# A nanobody against a thioredoxin family protein

The target, a thioredoxin family protein from Microbacteriaceae: MTRDLTPVPTVEVLHIDECPGWRLAAAGVRLALSNLGRDDVPVGEVLISSADEAAVTAFAGSPTILVNGVDLFPSDGRTADLACRVYRSATGLAPSPGAEQIESALRARL

The starting nanobody, numbered sequentially along its chain: EVQLVESGGGLVQPGGSLRLSCAASGRTSDIELDGWFRQAPGQEREFVALILPEFGLPDYSDSAKGRFTISRDNAKNTVYLQMNSLKPEDTGVYFCAAELDEGRGLNYWGQGTQVTVSS

In silico complex, binder last:
């Protein structure tokens, strides 16, 4: 039996293993959800191992964080290429969004 | 199973510095992520810094950026937090944490070390 009132959102961290920043992104998502009181939101860590897998998702380089299938940090960079993604920070480019960047973005989306 | 022990806390004047250490023992080769957190009286525990031990890749809270530096000595299985330009609002118990199982989050915690910043 299912309830139709309010579906629980899902968060997915799409990654390739060659890009180590995804582990920081996954940790940041879990910390953000805890701070937001949303431990009810499931978090998936999804390995993208082929261009065909990338093409059926909103993958935009590793890591990509999706909320209900939509990129948490929208960009023009959606790609089927198995590549590392860079994120802007106050001090330059980083291989992952920071935990507080993730929390701010999730607060707006959840 | 991993045990974490913090040290290096103390009393310091505003503008001062402290270096915290977190020594790990046990199954330390399985540690995939380390972090520092803090808790002031009457407040919830808050994130300070994370580091990926394999790559030395850090992340910081906004309150820590530019003042605190997380680092890890992999040979000693010890993670450090260098805290500079300390402010009274940095007062609290500082905990180190570690994640051993991928996808399980930070599941091992130390007992904490007290940091007090006051004139």
């Amino acid at each position: 039996m299912t309830r139709d009132l309010t579906p629980v959102p899902t968060v997915e961290v799409l990654h390739i293993d060659e890009c180590p920043g995804w582990r920081l992104a996954a940790a940041g998502v879990r910390l953000a959800l805890s701070n937001l009181g949303r431990d009810d939101v499931p978090v998936g860590e999804v390995l993208i191992s082929s261009a065909d897998e990338a093409a059926v998702t909103a993958f935009a380089g590793s890591p990509t964080i999706l909320v209900n299938g939509v990129d948490l940090f929208p960009s023009d960079g959606r790609t089927a290429d198995l590549a590392c993604r860079v994120y802007r920070s106050a001090t330059g480019l980083a291989p992952s969004p920071g935990a507080e960047q993730i929390e701010s973005a999730l607060r707006a989306r959840l | 199973e991993v045990q974490l022990v913090e040290s290096g806390g103390g009393l310091v004047q505003p503008g001062g510095s402290l270096r915290l250490s977190c020594a790990a023992s046990g199954r330390t080769s399985d540690i995939e992520l380390d972090g520092w957190f803090r808790q002031a009286p009457g407040q919830e525990r808050e994130f300070v810094a994370l580091i990926l031990p394999e790559f030395g890749l850090p992340d910081y809270s906004d309150s820590a950026k530019g003042r605190f530096t997380i680092s890890r000595d992999n040979a000693k299985n010890t993670v450090y937090l260098q805290m500079n330009s300390l402010k009274p609002e940095d007062t609290g118990v500082y905990f180190c944490a570690a994640e051993l199982d991928e996808g399980r989050g930070l599941n091992y915690w130390g007992q904490g070390t007290q940091v007090t910043v006051s004139s």

All structures and effects here are computed by comparing modelled complexes; none is measured.

## CDR2 and the target's helical face

Step 1. Is Leu52 to Tyr in CDR2, with Gly103 to Tyr in CDR3, an improvement on the starting design?

Prediction: No, a large step backward. Leu52 originally rests against target Arg23 and Leu24, while Gly103 grazes target Arg30. The variant has no reliable pose. An aromatic ring may crowd either site, so the starting design remains the parent, the best so far and the base for each step.

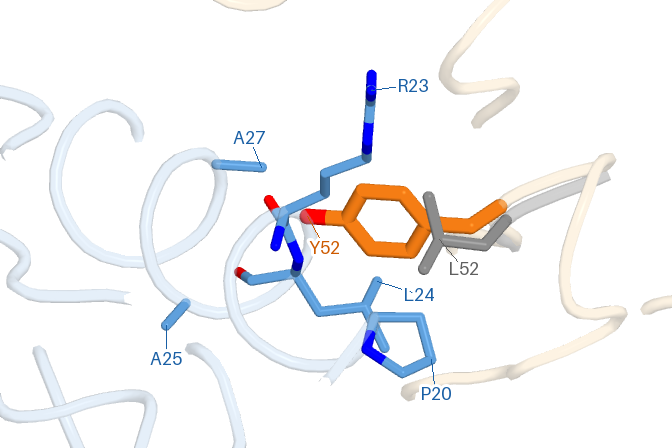
Leu52 to Tyr overlaid on the parent's pose near target Arg23 and Leu24, with the old side chain gray, the new one orange and target residues blue. Dashes in these pictures mark polar contacts in a single prediction; the text counts only contacts that most of the models share.

Step 2. Suppose we introduce Leu52 to Ser and Asp59 to Ala, both in CDR2. What happens to binding?

Prediction: Binding drops sharply, and the model cannot place the variant with confidence. Serine offers little of leucine's nonpolar surface. The parent's Asp59 lies against target Gly98 and hydrogen-bonds to the backbone of target Ala99, which an alanine side chain cannot do. Either loss could matter.

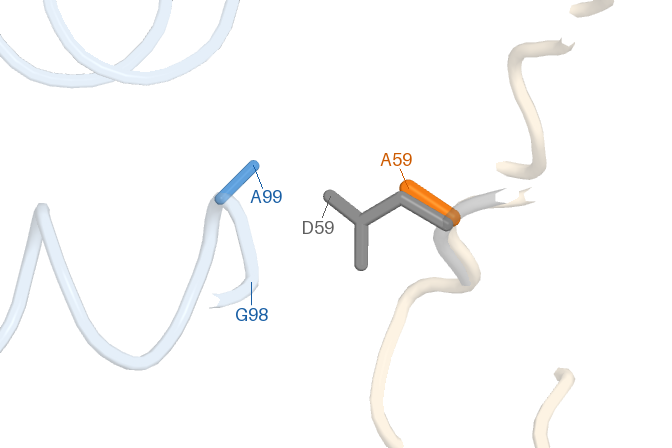
Asp59 to Ala overlaid on the parent's pose, beside target Gly98 and Ala99.

Step 3. Does Phe55 to Leu in CDR2, with Asp59 to Ala, bring a gain in affinity?

Prediction: No, it greatly reduces affinity. Phe55 covers target Pro20 in the parent, a favorable pairing of rings that leucine cannot copy. The pose is again uncertain. Alanine at 59 is shared with step 2, which makes it a suspect without isolating it.

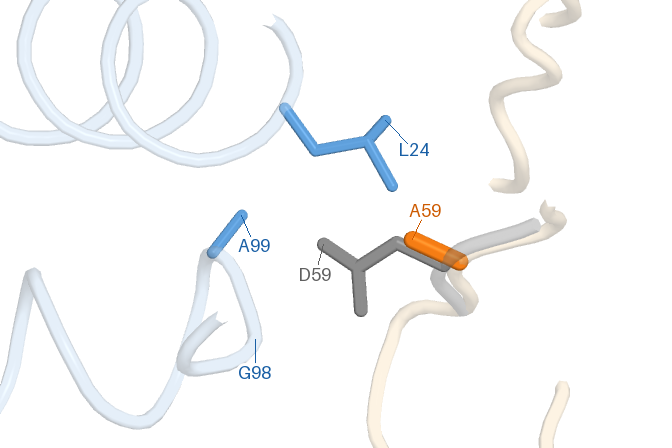
Asp59 to Ala overlaid on the parent's pose, with target Leu24, Gly98 and Ala99.

Step 4. Does Phe55 to Glu, with Glu102 to Lys in CDR3, strengthen or weaken binding?

Prediction: It weakens binding greatly, leaving no dependable pose. Glu102 has no lasting contact in the parent, so the likelier cause is a charge replacing the ring against nonpolar target Pro20.

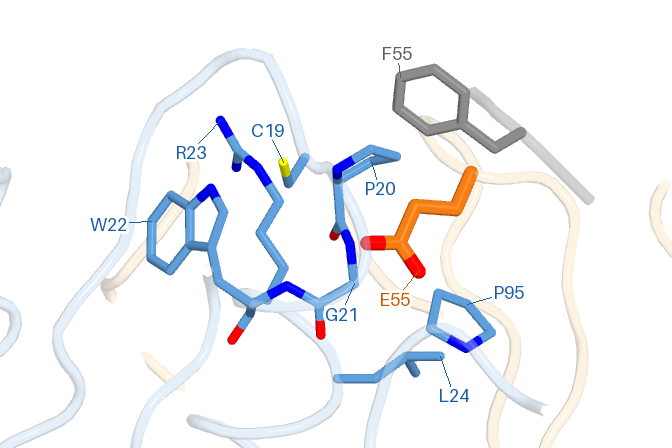
Phe55 to Glu overlaid on the parent's pose, near target Pro20, Arg23 and Leu24.

Step 5. Claim: Leu52 to Ile with Gly103 to Arg makes a better binder. Agree or disagree?

Prediction: Disagree; it is about equal, and the parent stays. Isoleucine, as large and nonpolar as leucine, keeps the contacts with target Arg23 and Leu24. Arg103 only brushes target Arg30 and Glu45, while binder Glu102 comes near the like charge of that glutamate.

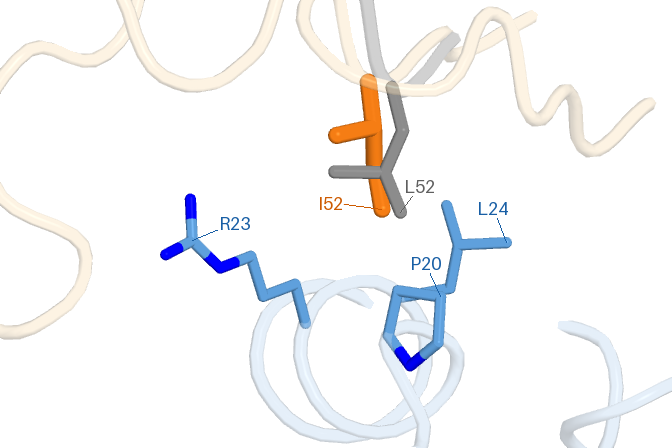
Leu52 to Ile beside target Pro20, Arg23 and Leu24.

## The center of the interface and its rim

Step 6. Is Pro58 to Thr in CDR2, with Asn107 to Thr in CDR3, affinity-enhancing or affinity-reducing?

Prediction: Enhancing, and this variant becomes the parent. Position 58 skims target Leu24 before and after, and 107 has no stable contact in either design. Binder Leu52 and Leu57 gain target Pro20, while Leu57 leaves target Leu24 and binder Phe47 leaves target Glu100. Removing proline may let CDR2 settle differently, but the contacts do not clearly explain the gain.

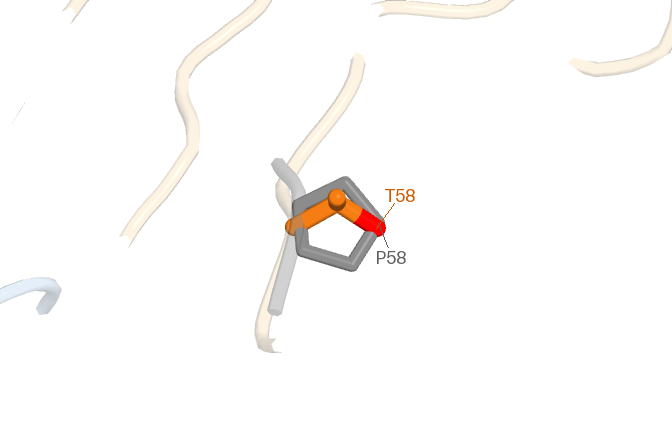
Pro58 to Thr, with no target residue near enough to be drawn.

Step 7. Would Glu32 to Arg in CDR1, with Phe55 to Arg, improve on the parent?

Prediction: No, it falls far behind and has no trustworthy pose. The parent's Glu32 forms a salt bridge with target Arg23, and Phe55 lies on target Pro20. Two new positive charges near that arginine could turn attraction into repulsion.

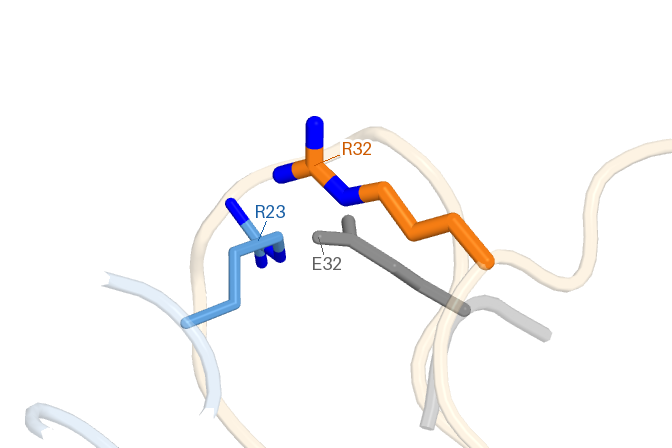
Glu32 to Arg beside target Arg23.

Step 8. What happens to binding with Leu57 to Phe in CDR2 and Leu106 to Phe in CDR3?

Prediction: It decreases steeply. In the parent, Leu57 fits against target Pro20 and Pro95, and Leu106 against target Leu31. No convincing pose survives, perhaps because a rigid ring overfills one of these nonpolar sites.

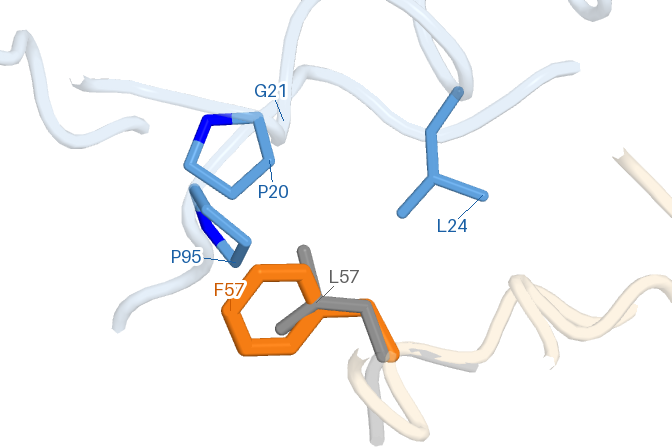
Leu57 to Phe near target Pro20, Leu24 and Pro95.

Step 9. Do Leu50 to Val and Phe55 to Ile, both in CDR2, raise affinity?

Prediction: No, affinity falls greatly and the placement is uncertain. The parent's Leu50 meets target Leu24, and Phe55 meets target Pro20. Both replacements are nonpolar but smaller, suggesting that reach and shape matter as well as greasiness.

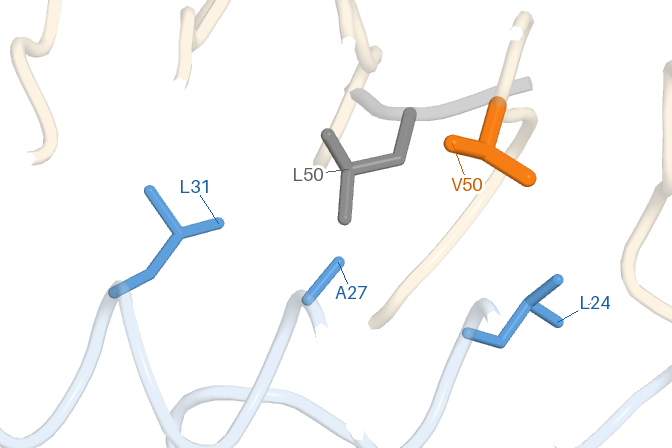
Leu50 to Val near target Leu24, Ala27 and Leu31.

## CDR2 and the target's loop

Step 10. Does Asp59 to Gln, with Glu99 to Val in CDR3, strengthen or weaken binding?

Prediction: It strengthens binding, and both replacements are carried forward. Gln59 keeps the contact with target Gly98 and the hydrogen bond to the target's Ala99 backbone. Binder Glu99 sits near target Glu45 in the old design; valine removes that likely repulsion and lightly touches target Arg30 and Leu31.

The pose also shifts. Binder Leu33 gains target Ala27 and Leu31, and binder Phe37 gains target Asn35. Binder Leu50 and Leu52 lose target Leu24 and Pro20, respectively. The salt bridge from binder Glu32 disappears too, so it seems dispensable in this pose.

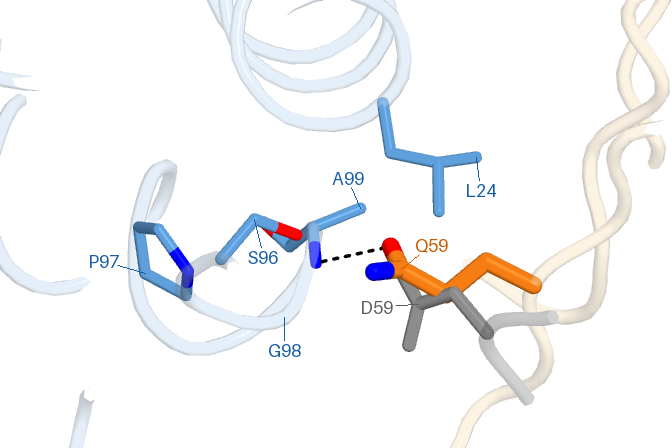
Asp59 to Gln beside target Pro97, Gly98 and Ala99.

Step 11. Claim: Asp34 to Leu in CDR1, with Gln59 to Asp, binds better than the parent. Do you agree?

Prediction: Disagree; the two are about level, so the parent stands. Neither residue at 34 holds a contact. Asp59 keeps the backbone hydrogen bond but loses target Gly98, while binder Phe47 regains target Glu100. This hints that Val99 matters more in step 10, though the accompanying replacement leaves doubt.

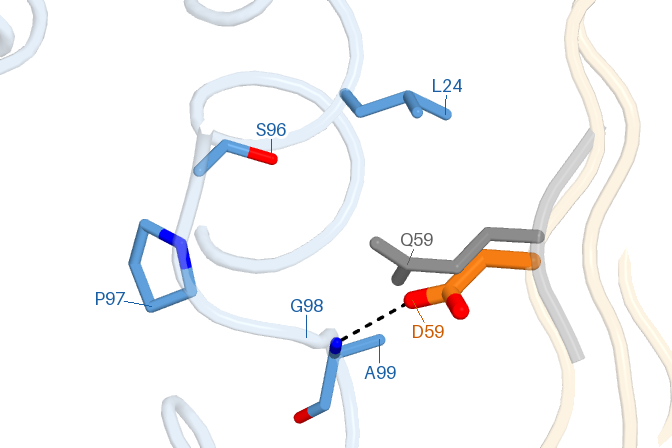
Gln59 to Asp beside target Pro97, Gly98 and Ala99.

## CDR1, CDR2 and CDR3 along the helix

Step 12. Should we expect Leu50 to Phe with Leu52 to Trp to enhance or reduce affinity?

Prediction: To reduce it greatly. In the parent, Leu50 contacts target Ala27 and Leu31, and Leu52 contacts target Arg23, Leu24 and Ala27. The variant finds no settled pose, plausibly because this close fit leaves no room for large rings.

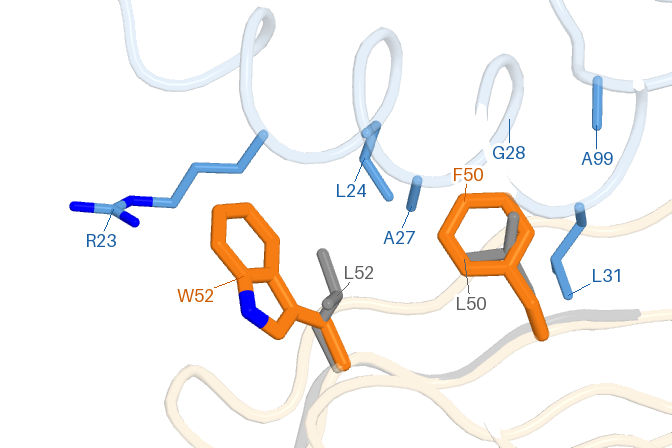
Leu50 to Phe and Leu52 to Trp overlaid on the parent's pose, near target Leu24, Ala27 and Leu31.

Step 13. Is Leu52 to Ile with Phe55 to Gln an improvement on the parent?

Prediction: No, it is a major setback, with no reliable pose. The parent's Phe55 now lies against target Arg23, where an aromatic face suits the flat, charged group. Since Ile52 is tolerated in step 5, glutamine is the stronger suspect, although the pose has shifted since then.

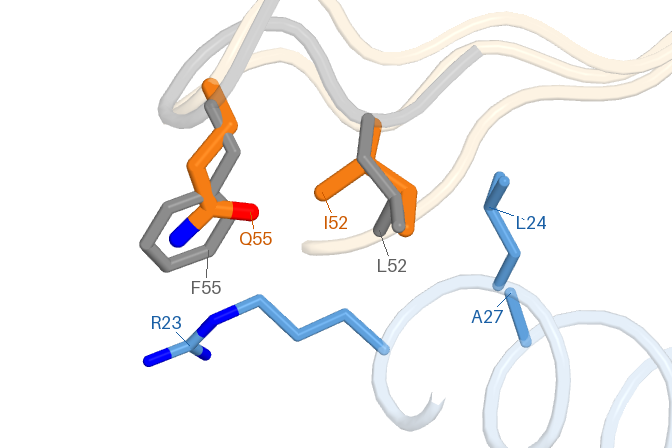
Leu52 to Ile and Phe55 to Gln overlaid on the parent's pose, near target Arg23, Leu24 and Ala27.

Step 14. If we introduce Gly35 to Glu in CDR1 and Leu57 to Thr, how does binding respond?

Prediction: It drops heavily, and the model cannot settle on a placement. The parent's Gly35 grazes target Leu31, a poor neighbor for a charge. Threonine may also be too short to replace Leu57 against target Arg23 and Leu24.

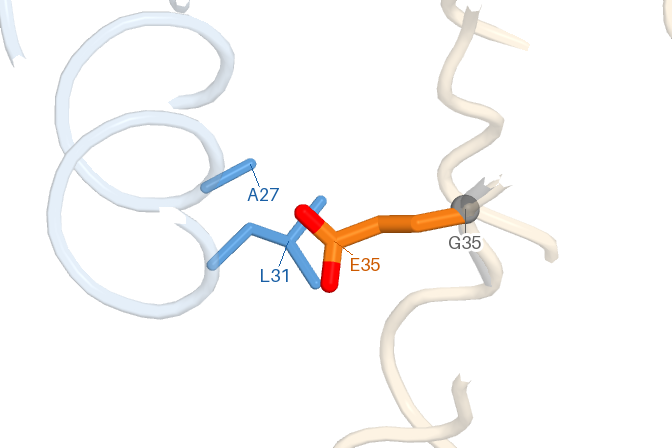
Gly35 to Glu overlaid on the parent's pose, near target Ala27 and Leu31.

Step 15. Is there affinity to be gained from Leu33 to Val in CDR1 with Gly103 to Pro?

Prediction: Yes, affinity improves, giving a new parent. Val33 keeps target Ala27 but gives up Leu31, and 103 makes no lasting contact before or after. Binder Val99 now sits firmly against target Arg30 and Leu31, and binder Arg104 forms a salt bridge with target Glu45. Binder Leu50 and Leu52 lose target Ala27 and Leu24, respectively. Proline may stiffen CDR3, or the smaller Val33 may make room for it.

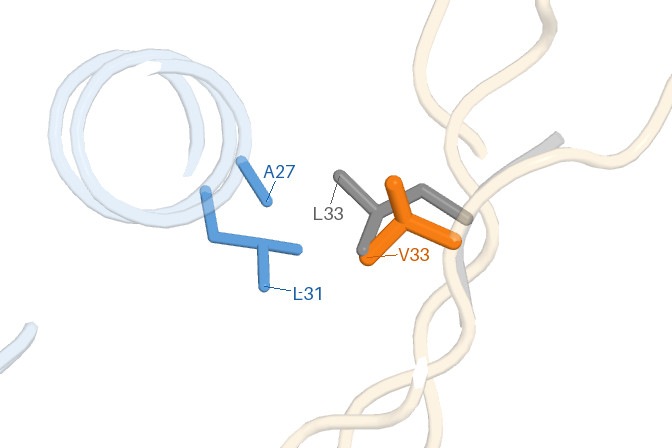
Leu33 to Val beside target Ala27 and Leu31.

Step 16. Do Val99 to Ile and Thr107 to Val, both in CDR3, strengthen or weaken binding?

Prediction: Neither; binding stays about the same, and the parent is kept. Ile99 adds target Ala27 to valine's contacts, but binder Leu52 loses that same residue, which may cancel the benefit. Val107 rests on target Ser34 just as the similarly shaped threonine does.

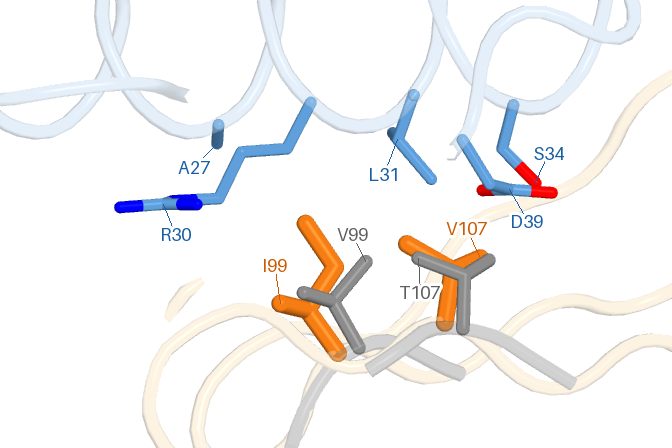
Val99 to Ile and Thr107 to Val near target Ala27, Arg30, Leu31 and Ser34.

Step 17. Claim: Leu50 to Asp with Thr58 to Ile gives a better binder. Agree or disagree?

Prediction: Disagree; it binds far worse, in a different pose. Position 50 leaves target Leu31 for target Leu93, touching it and hydrogen-bonding to its backbone. Position 58 loses its light contact with target Leu24. The cost of burying a charge on the nonpolar helix face probably drives the move.

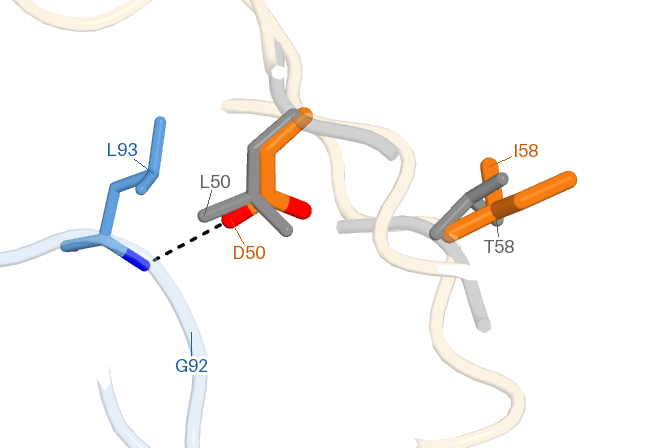
Leu50 to Asp and Thr58 to Ile, with the old binder laid onto the new pose near target Gly92 and Leu93.

Step 18. Would you expect Gly35 to Arg with Phe55 to Ser to enhance affinity or reduce it?

Prediction: To reduce it severely, with no credible pose. Gly35 has no regular contact in this parent, but arginine may not fit there. Serine also removes the ring lying against target Arg23.

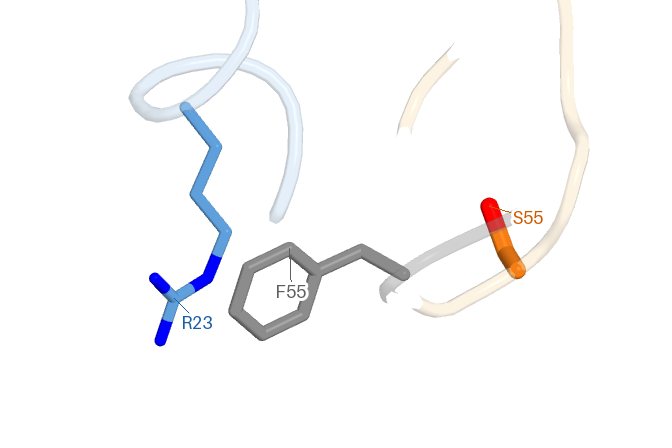
Phe55 to Ser overlaid on the parent's pose, beside target Arg23.

Step 19. Does Leu52 to Arg with Gln59 to Tyr improve on the parent?

Prediction: No, it is much worse, and its pose is uncertain. Arginine puts a positive charge where Leu52 meets target Arg23 and Ala27. Bulky tyrosine probably cannot reproduce Gln59's hydrogen bonds to the backbone of target Pro97 and Ala99.

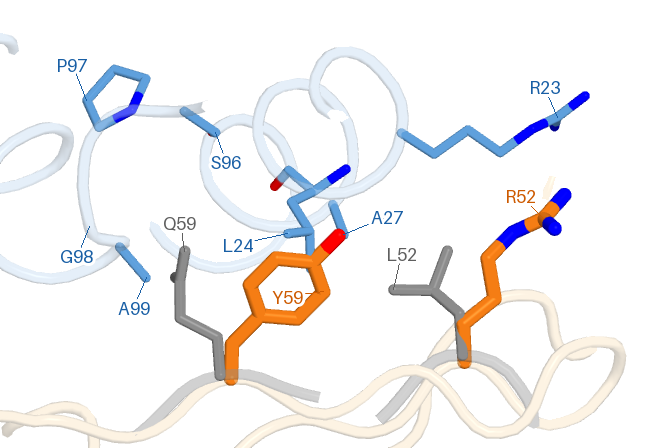
Leu52 to Arg and Gln59 to Tyr overlaid on the parent's pose, near target Arg23, Ala27, Pro97 and Ala99.

## The whole interface

The best design comes from step 15: EVQLVESGGGLVQPGGSLRLSCAASGRTSDIEVDGWFRQAPGQEREFVALILPEFGLTQYSDSAKGRFTISRDNAKNTVYLQMNSLKPEDTGVYFCAAVLDEPRGLTYWGQGTQVTVSS

It carries Leu33 to Val, Pro58 to Thr, Asp59 to Gln, Glu99 to Val, Gly103 to Pro and Asn107 to Thr. Its interface is confidently modelled, and it is predicted to bind far better than the start.

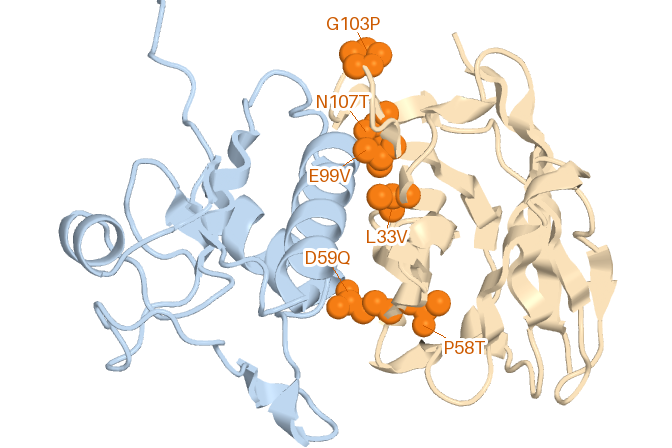
The final complex, with the target pale blue, the binder pale orange and the side chains that differ from the start as orange spheres.

What does this target want? The predictions favor a close nonpolar fit along its helix at Arg23, Leu24, Ala27 and Leu31. On the binder, that means leucine at 50 and 57, leucine or possibly isoleucine at 52, phenylalanine at 55, and valine at 33. They also favor valine or isoleucine at binder 99, and glutamine or aspartate at binder 59 to hydrogen-bond with the target's backbone.

The binder's framework contributes as well: Phe37, Arg45 and Trp109 gather around target Asn35, and Phe47 rests on target Ala99. Salt bridges join binder Glu44 to target Arg107 and binder Arg104 to target Glu45.

The predictions disfavor charges or larger rings at binder 50, 52 and 55, long charged side chains at binder 35, and loss of the hydrogen bond at binder 59. Because every step pairs two replacements, these preferences for single positions remain inferences.